# Supplementary Note: Side-Chain Changes in a Nanobody Modelled Against Ribosomal Protein L6

Cys91 of the target lies on a strand beside Met89, and together they offer a nanobody a sulfur-rich, largely apolar patch. Around it are polar loop residues such as Ser92, Ser93 and Asn133, a strand carrying Tyr171 and Asp174, and the helix residue Glu153. The target is 50S ribosomal protein L6 from a Candidatus Woesearchaeota archaeon, a component of the large ribosomal subunit; the sequence shown may be one domain of it.

Target sequence: MKSDIKEEIEIPEGVEVSVAGSTIIVSCGGNRAERRFTYPKVSVGKNGNSIVFSSKKATKREKMMINTFKAHLRNMFRGVKDGYVYRLMICSSHFPMSVSVDNEEVVIKNFLGEKIPRKTRIVNSTKVSIEGNIIVIKSHEKERAGEMAGRIEKMTNIKGRDRRVFQDGCYIIDKAGKTIR

Starting nanobody: QVQLVESGGGVVQPGRSLRLSCAASGSGFIVLMMGWYRQAPGKQRELVASIPMRTGGTNYADSVKGRFTISRDNSKNTMYLQMNSLKPEDTAVYYCYALVRYRDSSDPRELYLYWGQGTQVTVSS

Predicted starting complex, target first:
Amino acid sequence: MKSDIKEEIEIPEGVEVSVAGSTIIVSCGGNRAERRFTYPKVSVGKNGNSIVFSSKKATKREKMMINTFKAHLRNMFRGVKDGYVYRLMICSSHFPMSVSVDNEEVVIKNFLGEKIPRKTRIVNSTKVSIEGNIIVIKSHEKERAGEMAGRIEKMTNIKGRDRRVFQDGCYIIDKAGKTIR
Amino acid sequence: QVQLVESGGGVVQPGRSLRLSCAASGSGFIVLMMGWYRQAPGKQRELVASIPMRTGGTNYADSVKGRFTISRDNSKNTMYLQMNSLKPEDTAVYYCYALVRYRDSSDPRELYLYWGQGTQVTVSS
């Protein structure tokens, strides 16, 4: 049985949303996310303080897609309000390594006594800061924060050595608010 | 399960000394590194000192070099911070931390960070 459907998601307090065609842009406190919500027979719009997904003569497919879109939009709201945070611990044994951010790069000096610094470019839409021996990565996109964390961890990869013996490195200790055991 | 128990904080006059300790209790883990952070009111948390378990190669913040000494008793999984020539600027809550690996872990890069609950150090006349 086909019927018209109209589903609303209320915009959280402090969050700004704009709709341009099928693209929704969400912002809060300087954090920004955008996503295209495109599907045949599904329309997106803004009605007061709500985002509306609608479909005329909708089938089960359109309803399922609208539910998926609502879930994605809710995740975008959470992402811009709270952000996604990864943390790494700087662990060194004999040679104290120095980790810094310079010219949109993460720079590691004196890793295992190496004279040439190791460097990697900061992933777009991520912010990296150093708090003592903790590296803090923030992004409103979970995948980008994770990519940045992985790059830093791999910068201290030790080839041909037993990791249980050579423990120097940068290690992920917090994944998007979930502490790793 | 790892638990960190701090002790040794208190109120002292400038120029005096305090000794903090932090014991890591529990079983089934290896402590890779221990250290101290501190947080003064209205300020960001800062690293004070750290000590890698295997080598003992200590690291200190510039603000405490020459005055603070970190040490470790491996037999007790306990770390100490000797704080000499204390200044009012050293007033803060001091948090110990420990970075551990569980002995049954299949991935040596899977490490866990634990924090103590903090101990207050106050330096005032």
């Amino acid at each position: 049985m086909k019927s018209d459907i109209k589903e609303e998601i209320e915009i959280p307090e402090g969050v700004e949303v704009s709709v341009a065609g099928s693209t929704i842009i969400v912002s809060c406190g300087g954090n920004r996310a955008e996503r295209r919500f495109t599907y045949p027979k599904v329309s997106v719009g803004k009605n007061g303080n709500s985002i509306v997904f609608s479909s005329k003569k909708a089938t089960k497919r359109e309803k399922m897609m609208i539910n998926t879109f609502k879930a994605h939009l809710r995740n975008m709201f959470r992402g811009v309000k709270d952000g996604y945070v990864y943390r790494l611990m700087i662990c060194s044994s004999h040679f104290p390594m120095s980790v810094s951010v310079d010219n949109e790069e993460v720079v590691i000096k004196n890793f295992l006594g190496e004279k040439i610094p190791r460097k990697t470019r900061i992933v777009n839409s991520t912010k990296v800061s150093i708090e003592g021996n903790i590296i803090v990565i923030k992004s409103h996109e979970k995948e980008r924060a994770g990519e940045m964390a992985g790059r830093i961890e791999k910068m201290t990869n030790i080839k041909g050595r037993d990791r249980r013996v050579f423990q120097d490195g940068c290690y992920i200790i917090d994944k998007a608010g979930k502490t790793i055991r | 399960q790892v638990q960190l128990v701090e002790s040794g904080g208190g109120v002292v006059q400038p120029g005096r000394s305090l000794r903090l300790s932090c014991a890591a209790s529990g079983s089934g883990f290896i402590v890779l590194m221990m250290g101290w952070y501190r947080q003064a009111p209205g300020k960001q948390r800062e690293l004070v000192a750290s000590i890698p378990m295997r080598t003992g190669g200590t690291n200190y913040a510039d603000s405490v070099k020459g005055r603070f000494t970190i040490s470790r008793d491996n037999s007790k999984n306990t770390m100490y911070l000797q704080m000499n020539s204390l200044k009012p600027e050293d007033t803060a809550v001091y948090y110990c931390y420990a970075l551990v690996r569980y002995r049954d872990s299949s991935d040596p890069r899977e490490l866990y960070l634990y924090w103590g609950q903090g101990t207050q150090v106050t330096v005032s006349s």

Residues are numbered straight along each sequence, not by an antibody scheme. In the starting model, binder residues Met33 and Leu99 pack on Cys91, while Arg109 reaches the backbone of Glu153. Each mutant below is built on the current lead, the best-ranked design so far. Every effect on binding described here is a prediction read from modelled structures, not a measurement, and whether any design truly binds is unknown.

## 1. Pro52 to Phe

Pro52 sits in CDR2 of the binder and packs on the target's Ser92 and Ser93. The change to Phe puts a large aromatic ring in its place. This mutant ranks higher and becomes the current lead. Phe52 keeps both serines and adds Cys91, Phe166, Gln167 and Asp168, while the pose shifts so that binder residues Leu32 and Met33 also pack on Phe166. The likely reason is size: a broad ring covers more of this surface than proline can.

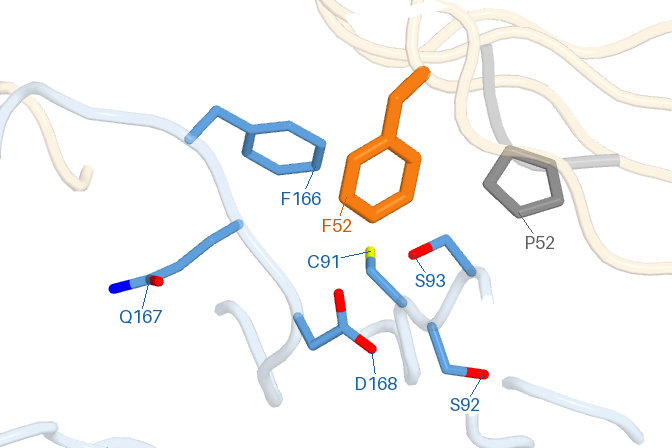
Close-up of Pro52 to Phe, with the old side chain in gray, the new one in orange and target residues Cys91, Ser92, Ser93, Phe166, Gln167 and Asp168 in blue. Throughout, dashed lines are the polar contacts of just the one model drawn; some don't hold up in repeat predictions, and the text doesn't count them.

## 2. Pro108 to Glu with Leu111 to Met

Both changes fall in CDR3. Pro108 packs on the target's Arg163 and Arg164, and Leu111 packs on Phe166 and Tyr171. The double mutant ranks lower, so the lead stands. Glu108 finds no lasting partner despite the nearby arginines, and Met111 keeps only Tyr171. Binder residues Leu32, Met33 and Phe52 all leave Phe166, which probably matters, though the pair cannot say which change is responsible.

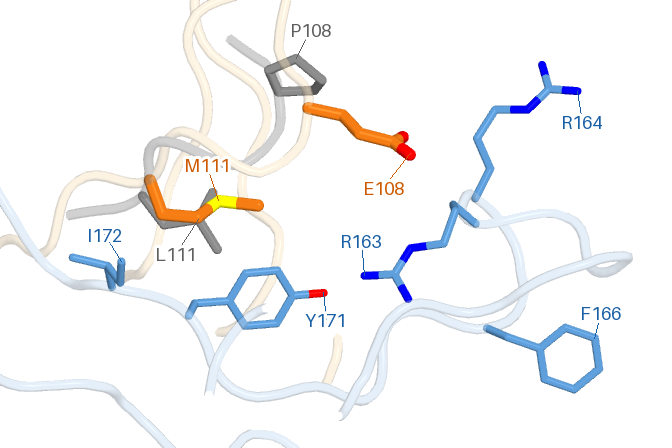
Close-up of Pro108 to Glu and Leu111 to Met, with target residues Arg163, Arg164, Phe166, Tyr171 and Ile172.

## 3. Leu99 to Gly

Leu99, in CDR3, packs on the target's Met89 and Phe166. Gly removes the side chain entirely. The mutant ranks far lower and is set aside. The model no longer settles on a trustworthy placement, so there are no new contacts to read. A plausible cause is the loss of an apolar side chain between two apolar partners.

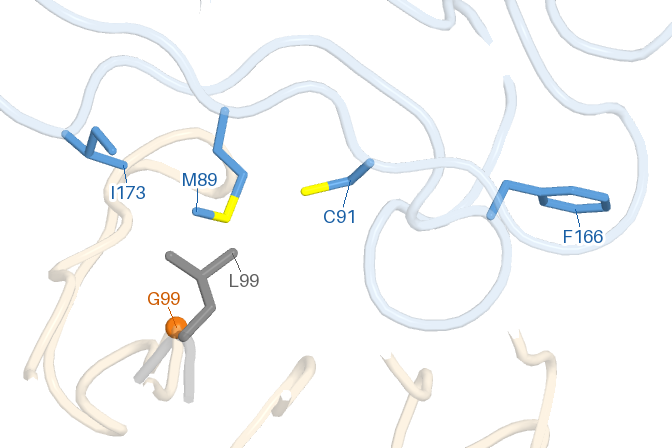
Close-up of Leu99 to Gly, with target residues Met89, Cys91, Phe166 and Ile173.

## 4. Arg109 to Lys with Tyr112 to Asp

In CDR3, Arg109 forms a salt bridge with the target's Glu153, hydrogen-bonds to Asn157 and packs on Tyr171; Tyr112 packs on Asp174. Changed together, they give a mutant that ranks far lower, and the lead is kept. Lys109 still packs on Glu153 but without the salt bridge, and Asp112 only grazes Ile173. An acid placed near the target's Asp174 is a likely liability, yet the two changes are not separated here.

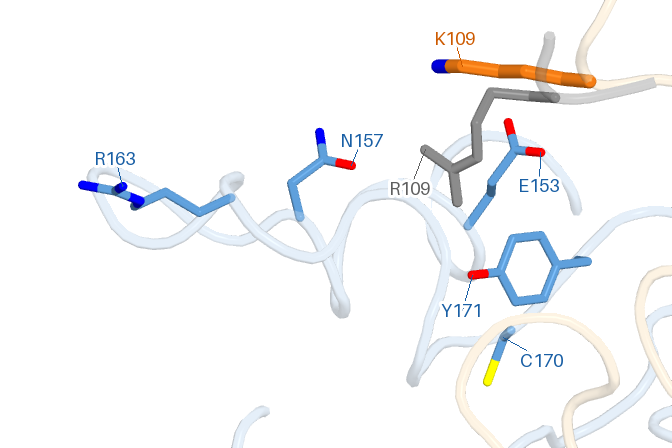
Close-up of Arg109 to Lys, with target residues Glu153, Asn157, Arg163, Cys170 and Tyr171.

## 5. Glu110 to Asp with Tyr112 to His

Glu110 of CDR3 lies close to the target's Asp174, a pairing of like charges, and its neighbor Tyr112 packs on that same aspartate. This mutant ranks level with the current lead, which is therefore retained. Neither Asp110 nor His112 holds a steady contact. Perhaps easing the acid-acid approach offsets the lost tyrosine packing, but the contacts do not settle it.

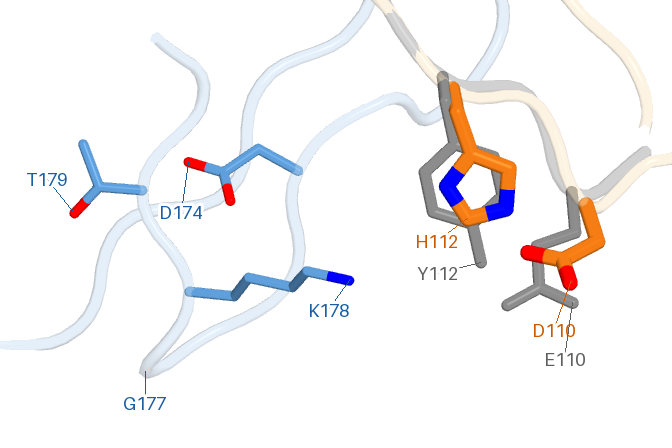
Close-up of Glu110 to Asp and Tyr112 to His, with target residues Asp174, Gly177, Lys178 and Thr179.

## 6. Tyr114 to Glu

Tyr114, near the end of CDR3, packs on the target's Gly177. Glu swaps the aromatic ring for a negative charge. The result ranks far lower and is not carried forward. Glu114 has no steady contact, the pose shifts, and binder residues Met33, Asn59 and Arg101 lose their contacts with Phe166, Ser92 and the backbone of Arg164. A charged side chain probably cannot replace the ring's packing.

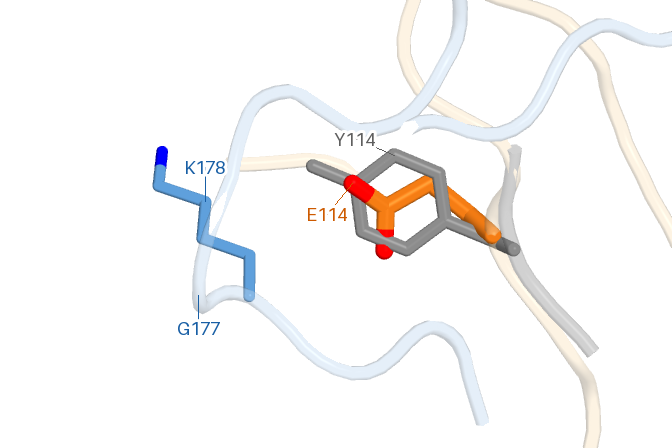
Close-up of Tyr114 to Glu, with target residues Gly177 and Lys178.

## 7. Leu111 to Asp

Leu111 of the binder packs on two target aromatics, Phe166 and Tyr171. Asp is shorter and carries a negative charge. Against the current lead, this mutant ranks far lower, and the leucine stays. No reliable pose emerges. The inference is simple: a charged group is poorly suited to a spot lined by aromatic rings.

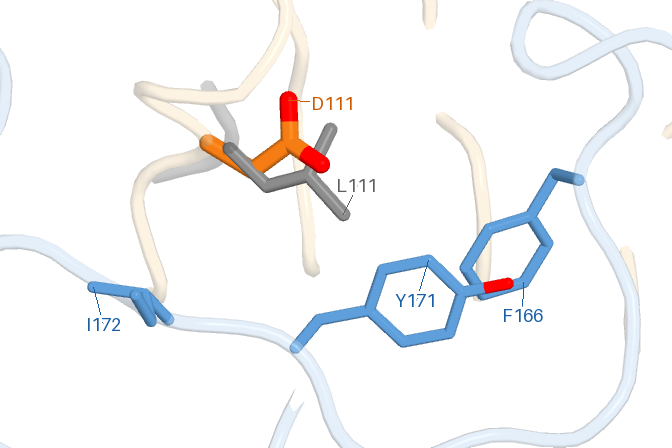
Close-up of Leu111 to Asp, laid onto the earlier design's pose, with target residues Phe166, Tyr171 and Ile172.

## 8. Met33 to Pro

Met33, in CDR1, packs on the target's Cys91 and Phe166. Pro is smaller and more rigid. The mutant ranks far lower, leaving the lead unchanged. Pro33 makes only slight contact with Cys91, and Leu111 of the binder loses its packing on Phe166. Proline likely reaches too little of this apolar patch.

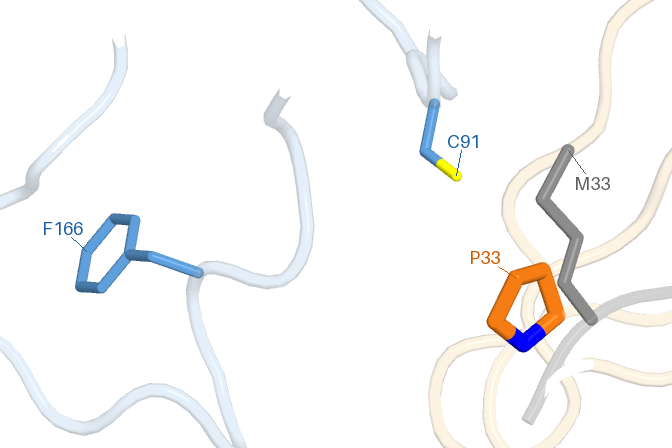
Close-up of Met33 to Pro, with target residues Cys91 and Phe166.

## 9. Tyr112 to Trp

Here Tyr112, which packs on the target's Asp174, is changed alone to the larger aromatic Trp. It ranks lower, and Tyr112 is kept. Trp112 has no lasting contact in this model, while Pro108 and Leu111 of the binder lose their packing on Arg164 and Phe166. Extra aromatic surface seems to be of little use unless the pose gives it somewhere to rest.

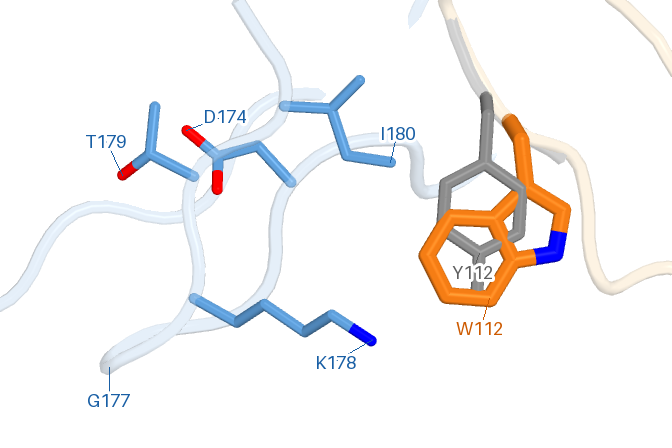
Close-up of Tyr112 to Trp, with target residues Asp174, Gly177, Lys178, Thr179 and Ile180.

## 10. Tyr97 to Gly

Tyr97 opens the CDR3 contacts by packing on the target's Met89. Gly leaves no side chain there. The mutant ranks far lower and is dropped. Its placement cannot be modelled with confidence, which fits the loss of an aromatic anchor over the methionine.

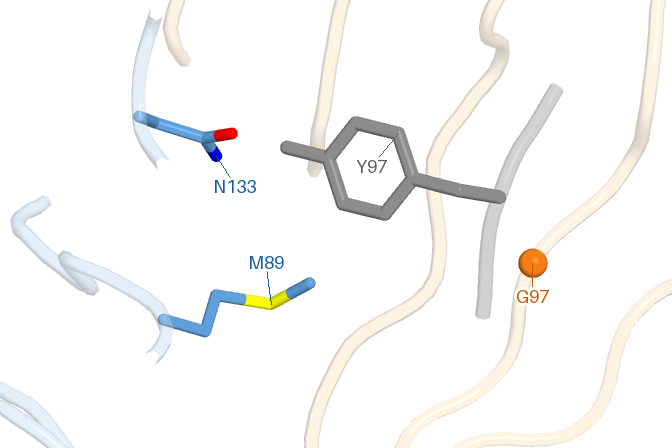
Close-up of Tyr97 to Gly, with target residues Met89 and Asn133.

## 11. Arg101 to Asn with Leu111 to Gln

Arg101 of CDR3 hydrogen-bonds to the backbone of the target's Arg164, and Leu111 packs on Phe166 and Tyr171. With both changed to amides, the mutant ranks far lower, and neither change is adopted. The model gives no dependable pose. Gln111 puts a polar group among aromatics, a probable weakness, but the part played by Asn101 remains unknown.

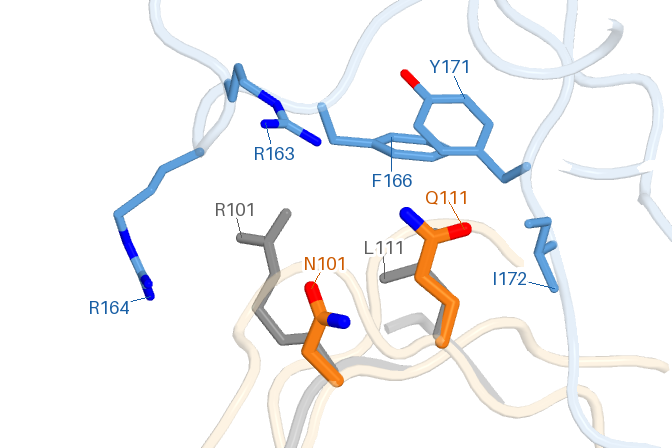
Close-up of Arg101 to Asn and Leu111 to Gln, laid onto the earlier design's pose, with target residues Arg163, Arg164, Phe166, Tyr171 and Ile172.

## 12. Thr58 to Tyr

Thr58, in CDR2, makes only marginal contact with the target's Ser93 and His94. Tyr is much larger. This mutant ranks lower, so Thr58 remains. Tyr58 touches the same two residues just as lightly, but the pose shifts and Leu32, Met33 and Phe52 of the binder come off Phe166. The added bulk probably costs more in fit than it returns in contact.

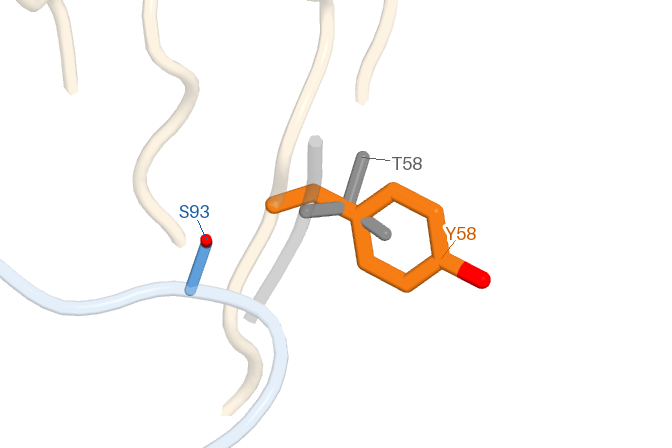
Close-up of Thr58 to Tyr, with target residue Ser93.

## 13. Met33 to Tyr with Tyr112 to Trp

Met33 packs on the target's Cys91 and Phe166, and Tyr112 packs on Asp174. Both become larger aromatics. The double mutant ranks higher and is the new current lead. Tyr33 keeps both partners, adds Met89 and hydrogen-bonds to the backbone of Ser92; Trp112 now packs on Asp174, Lys175 and Ala176. Trp112 alone ranks lower on the previous lead, so the gain appears to need Tyr33, but Tyr33 is never tested by itself.

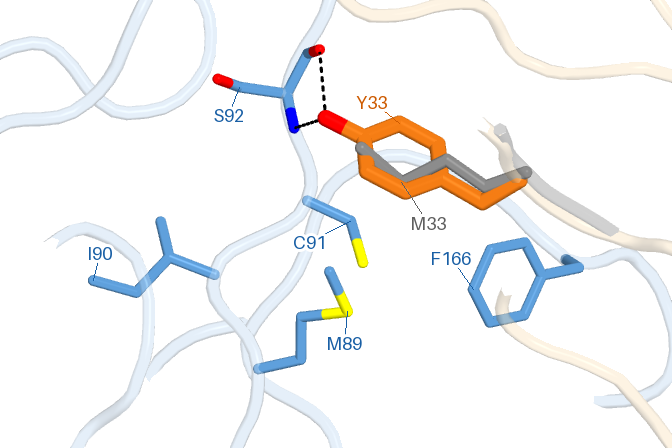
Close-up of Met33 to Tyr, with the old binder laid onto the new pose and target residues Met89, Ile90, Cys91, Ser92 and Phe166.

## 14. Gly57 to Thr

Gly57 of CDR2 just brushes the target's Ser93. Thr adds a branched side chain. The mutant ranks far lower, and the glycine is retained. Thr57 touches Ser93 no more firmly, while Asn59 of the binder loses its hydrogen bond to Ser92. Glycine's backbone freedom may matter here; the contacts alone do not explain so large a drop.

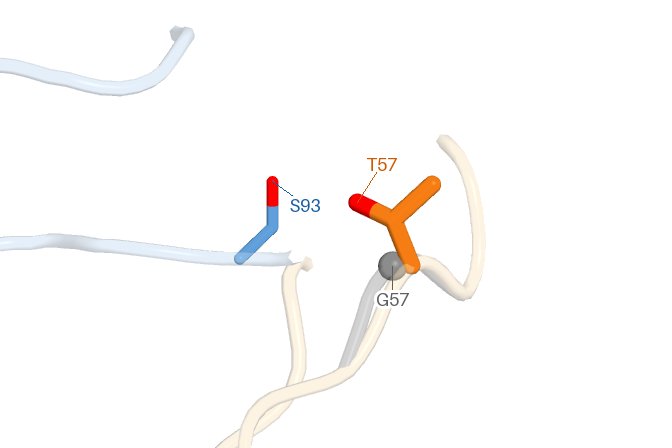
Close-up of Gly57 to Thr, with target residue Ser93.

## 15. Leu111 to Asn

In the current lead, Leu111 packs on the target's Tyr171 and pairs backbone to backbone with Asp174. Asn is similar in size but polar. It ranks lower, and the lead is unchanged. Asn111 still packs on Tyr171 and its side chain hydrogen-bonds to the backbone of Ile172, but the Asp174 pairing is gone, as is Leu32's packing on Phe166. One new polar contact apparently does not repay these losses.

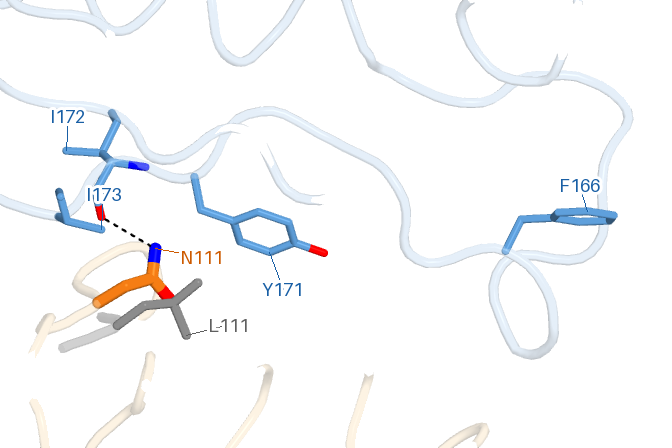
Close-up of Leu111 to Asn, with target residues Phe166, Tyr171, Ile172 and Ile173.

## 16. Tyr97 to Arg with Arg109 to Ser

Tyr97 packs on the target's Met89 and hydrogen-bonds to Asn133; Arg109 holds a salt bridge with Glu153. Changed together, they rank far lower, and both original residues stay. Arg97 keeps the contacts with Met89 and Asn133, whereas Ser109 merely grazes Ile172. The missing salt bridge is the clearest loss, though the pair does not prove it decisive.

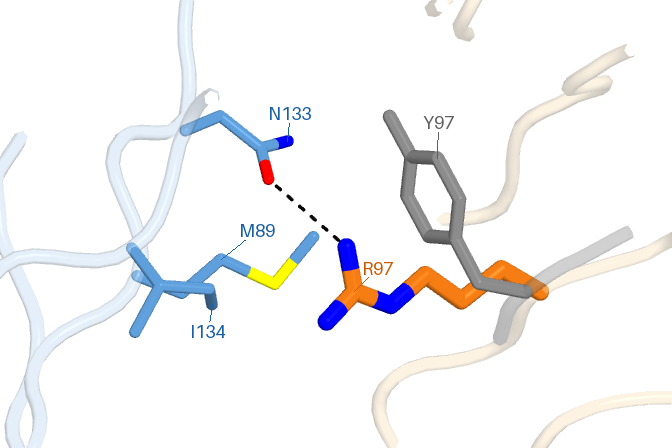
Close-up of Tyr97 to Arg, with target residues Met89, Asn133 and Ile134.

## 17. Ser50 to Arg

Ser50, at the start of CDR2, lightly touches the target's Ser92. Arg is long and positively charged. The mutant ranks far lower and goes no further. The modelled placement becomes unreliable, presumably because so large a side chain does not fit where a small one sits.

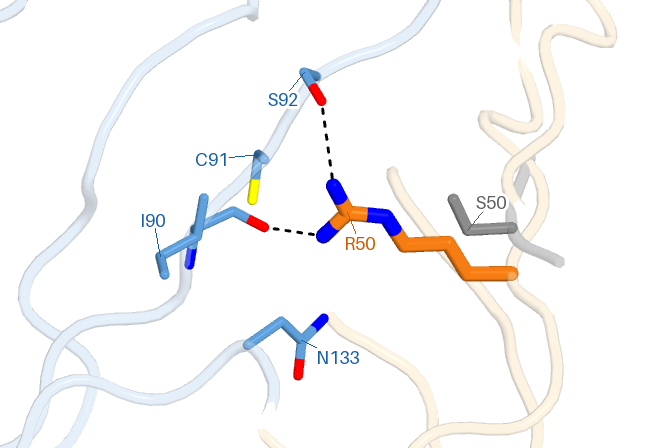
Close-up of Ser50 to Arg, with target residues Ile90, Cys91, Ser92 and Asn133.

## 18. Phe52 to Leu with Asp104 to Tyr

Phe52 packs on the target's Cys91, Ser92, Ser93, Phe166, Gln167 and Asp168; Asp104, in CDR3, has no steady contact. This double mutant ranks far lower, and the lead is retained. Leu52 holds only Ser93 and Phe166, and Tyr104 gains nothing lasting. The smaller, non-aromatic side chain probably covers too little, but an effect of Tyr104 cannot be excluded.

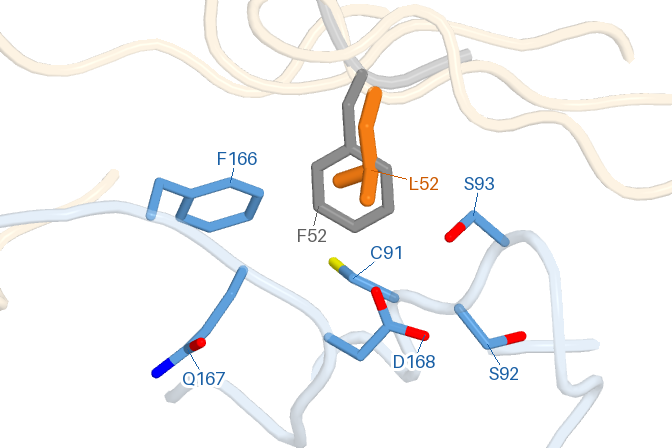
Close-up of Phe52 to Leu, with target residues Cys91, Ser92, Ser93, Phe166, Gln167 and Asp168.

## Final design

The best design is the mutant from section 13, carrying Phe52, Tyr33 and Trp112. It is predicted to rank far higher than the starting nanobody, with moderate confidence in the modelled interface.

Final nanobody: QVQLVESGGGVVQPGRSLRLSCAASGSGFIVLYMGWYRQAPGKQRELVASIFMRTGGTNYADSVKGRFTISRDNSKNTMYLQMNSLKPEDTAVYYCYALVRYRDSSDPRELWLYWGQGTQVTVSS

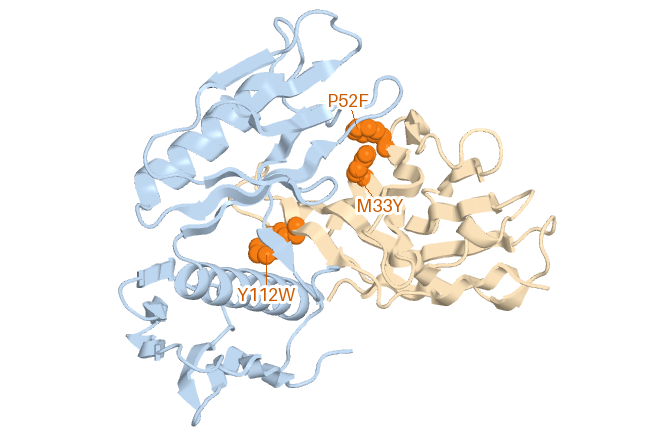
The whole final complex, with the target in pale blue, the binder in pale orange and the side chains that differ from the start as orange spheres.

## What this target wants from a binder

The predictions favor broad, mostly apolar contact around Met89, Cys91 and Phe166 of the target. At binder position 52, Phe outranks Pro, and a mutant with Leu there falls far behind, though it also carries another change. Position 33 favors a side chain that fills space: Pro is poor, and Tyr appears in the best design, adding a hydrogen bond to its packing. Positions 97 and 99 need real side chains, since Gly at either is costly; Tyr and Leu serve there.

Position 111 favors Leu. Asp and Asn rank lower alone, and Met and Gln rank lower in pairs, so polar or charged replacements look unwise. Position 109 favors Arg facing Glu153; Lys and Ser both appear in much weaker mutants, each alongside a second change. Position 114 favors Tyr over Glu.

Position 112 depends on context. Trp ranks lower alone but belongs to the best design beside Tyr33, so a failed change can merit another try once its surroundings differ. Asp there, near the target's Asp174, looks risky.

Finally, the predictions favor leaving Ser50, Gly57 and Thr58 small. They touch the target only lightly, yet enlarging any of them lowers the rank.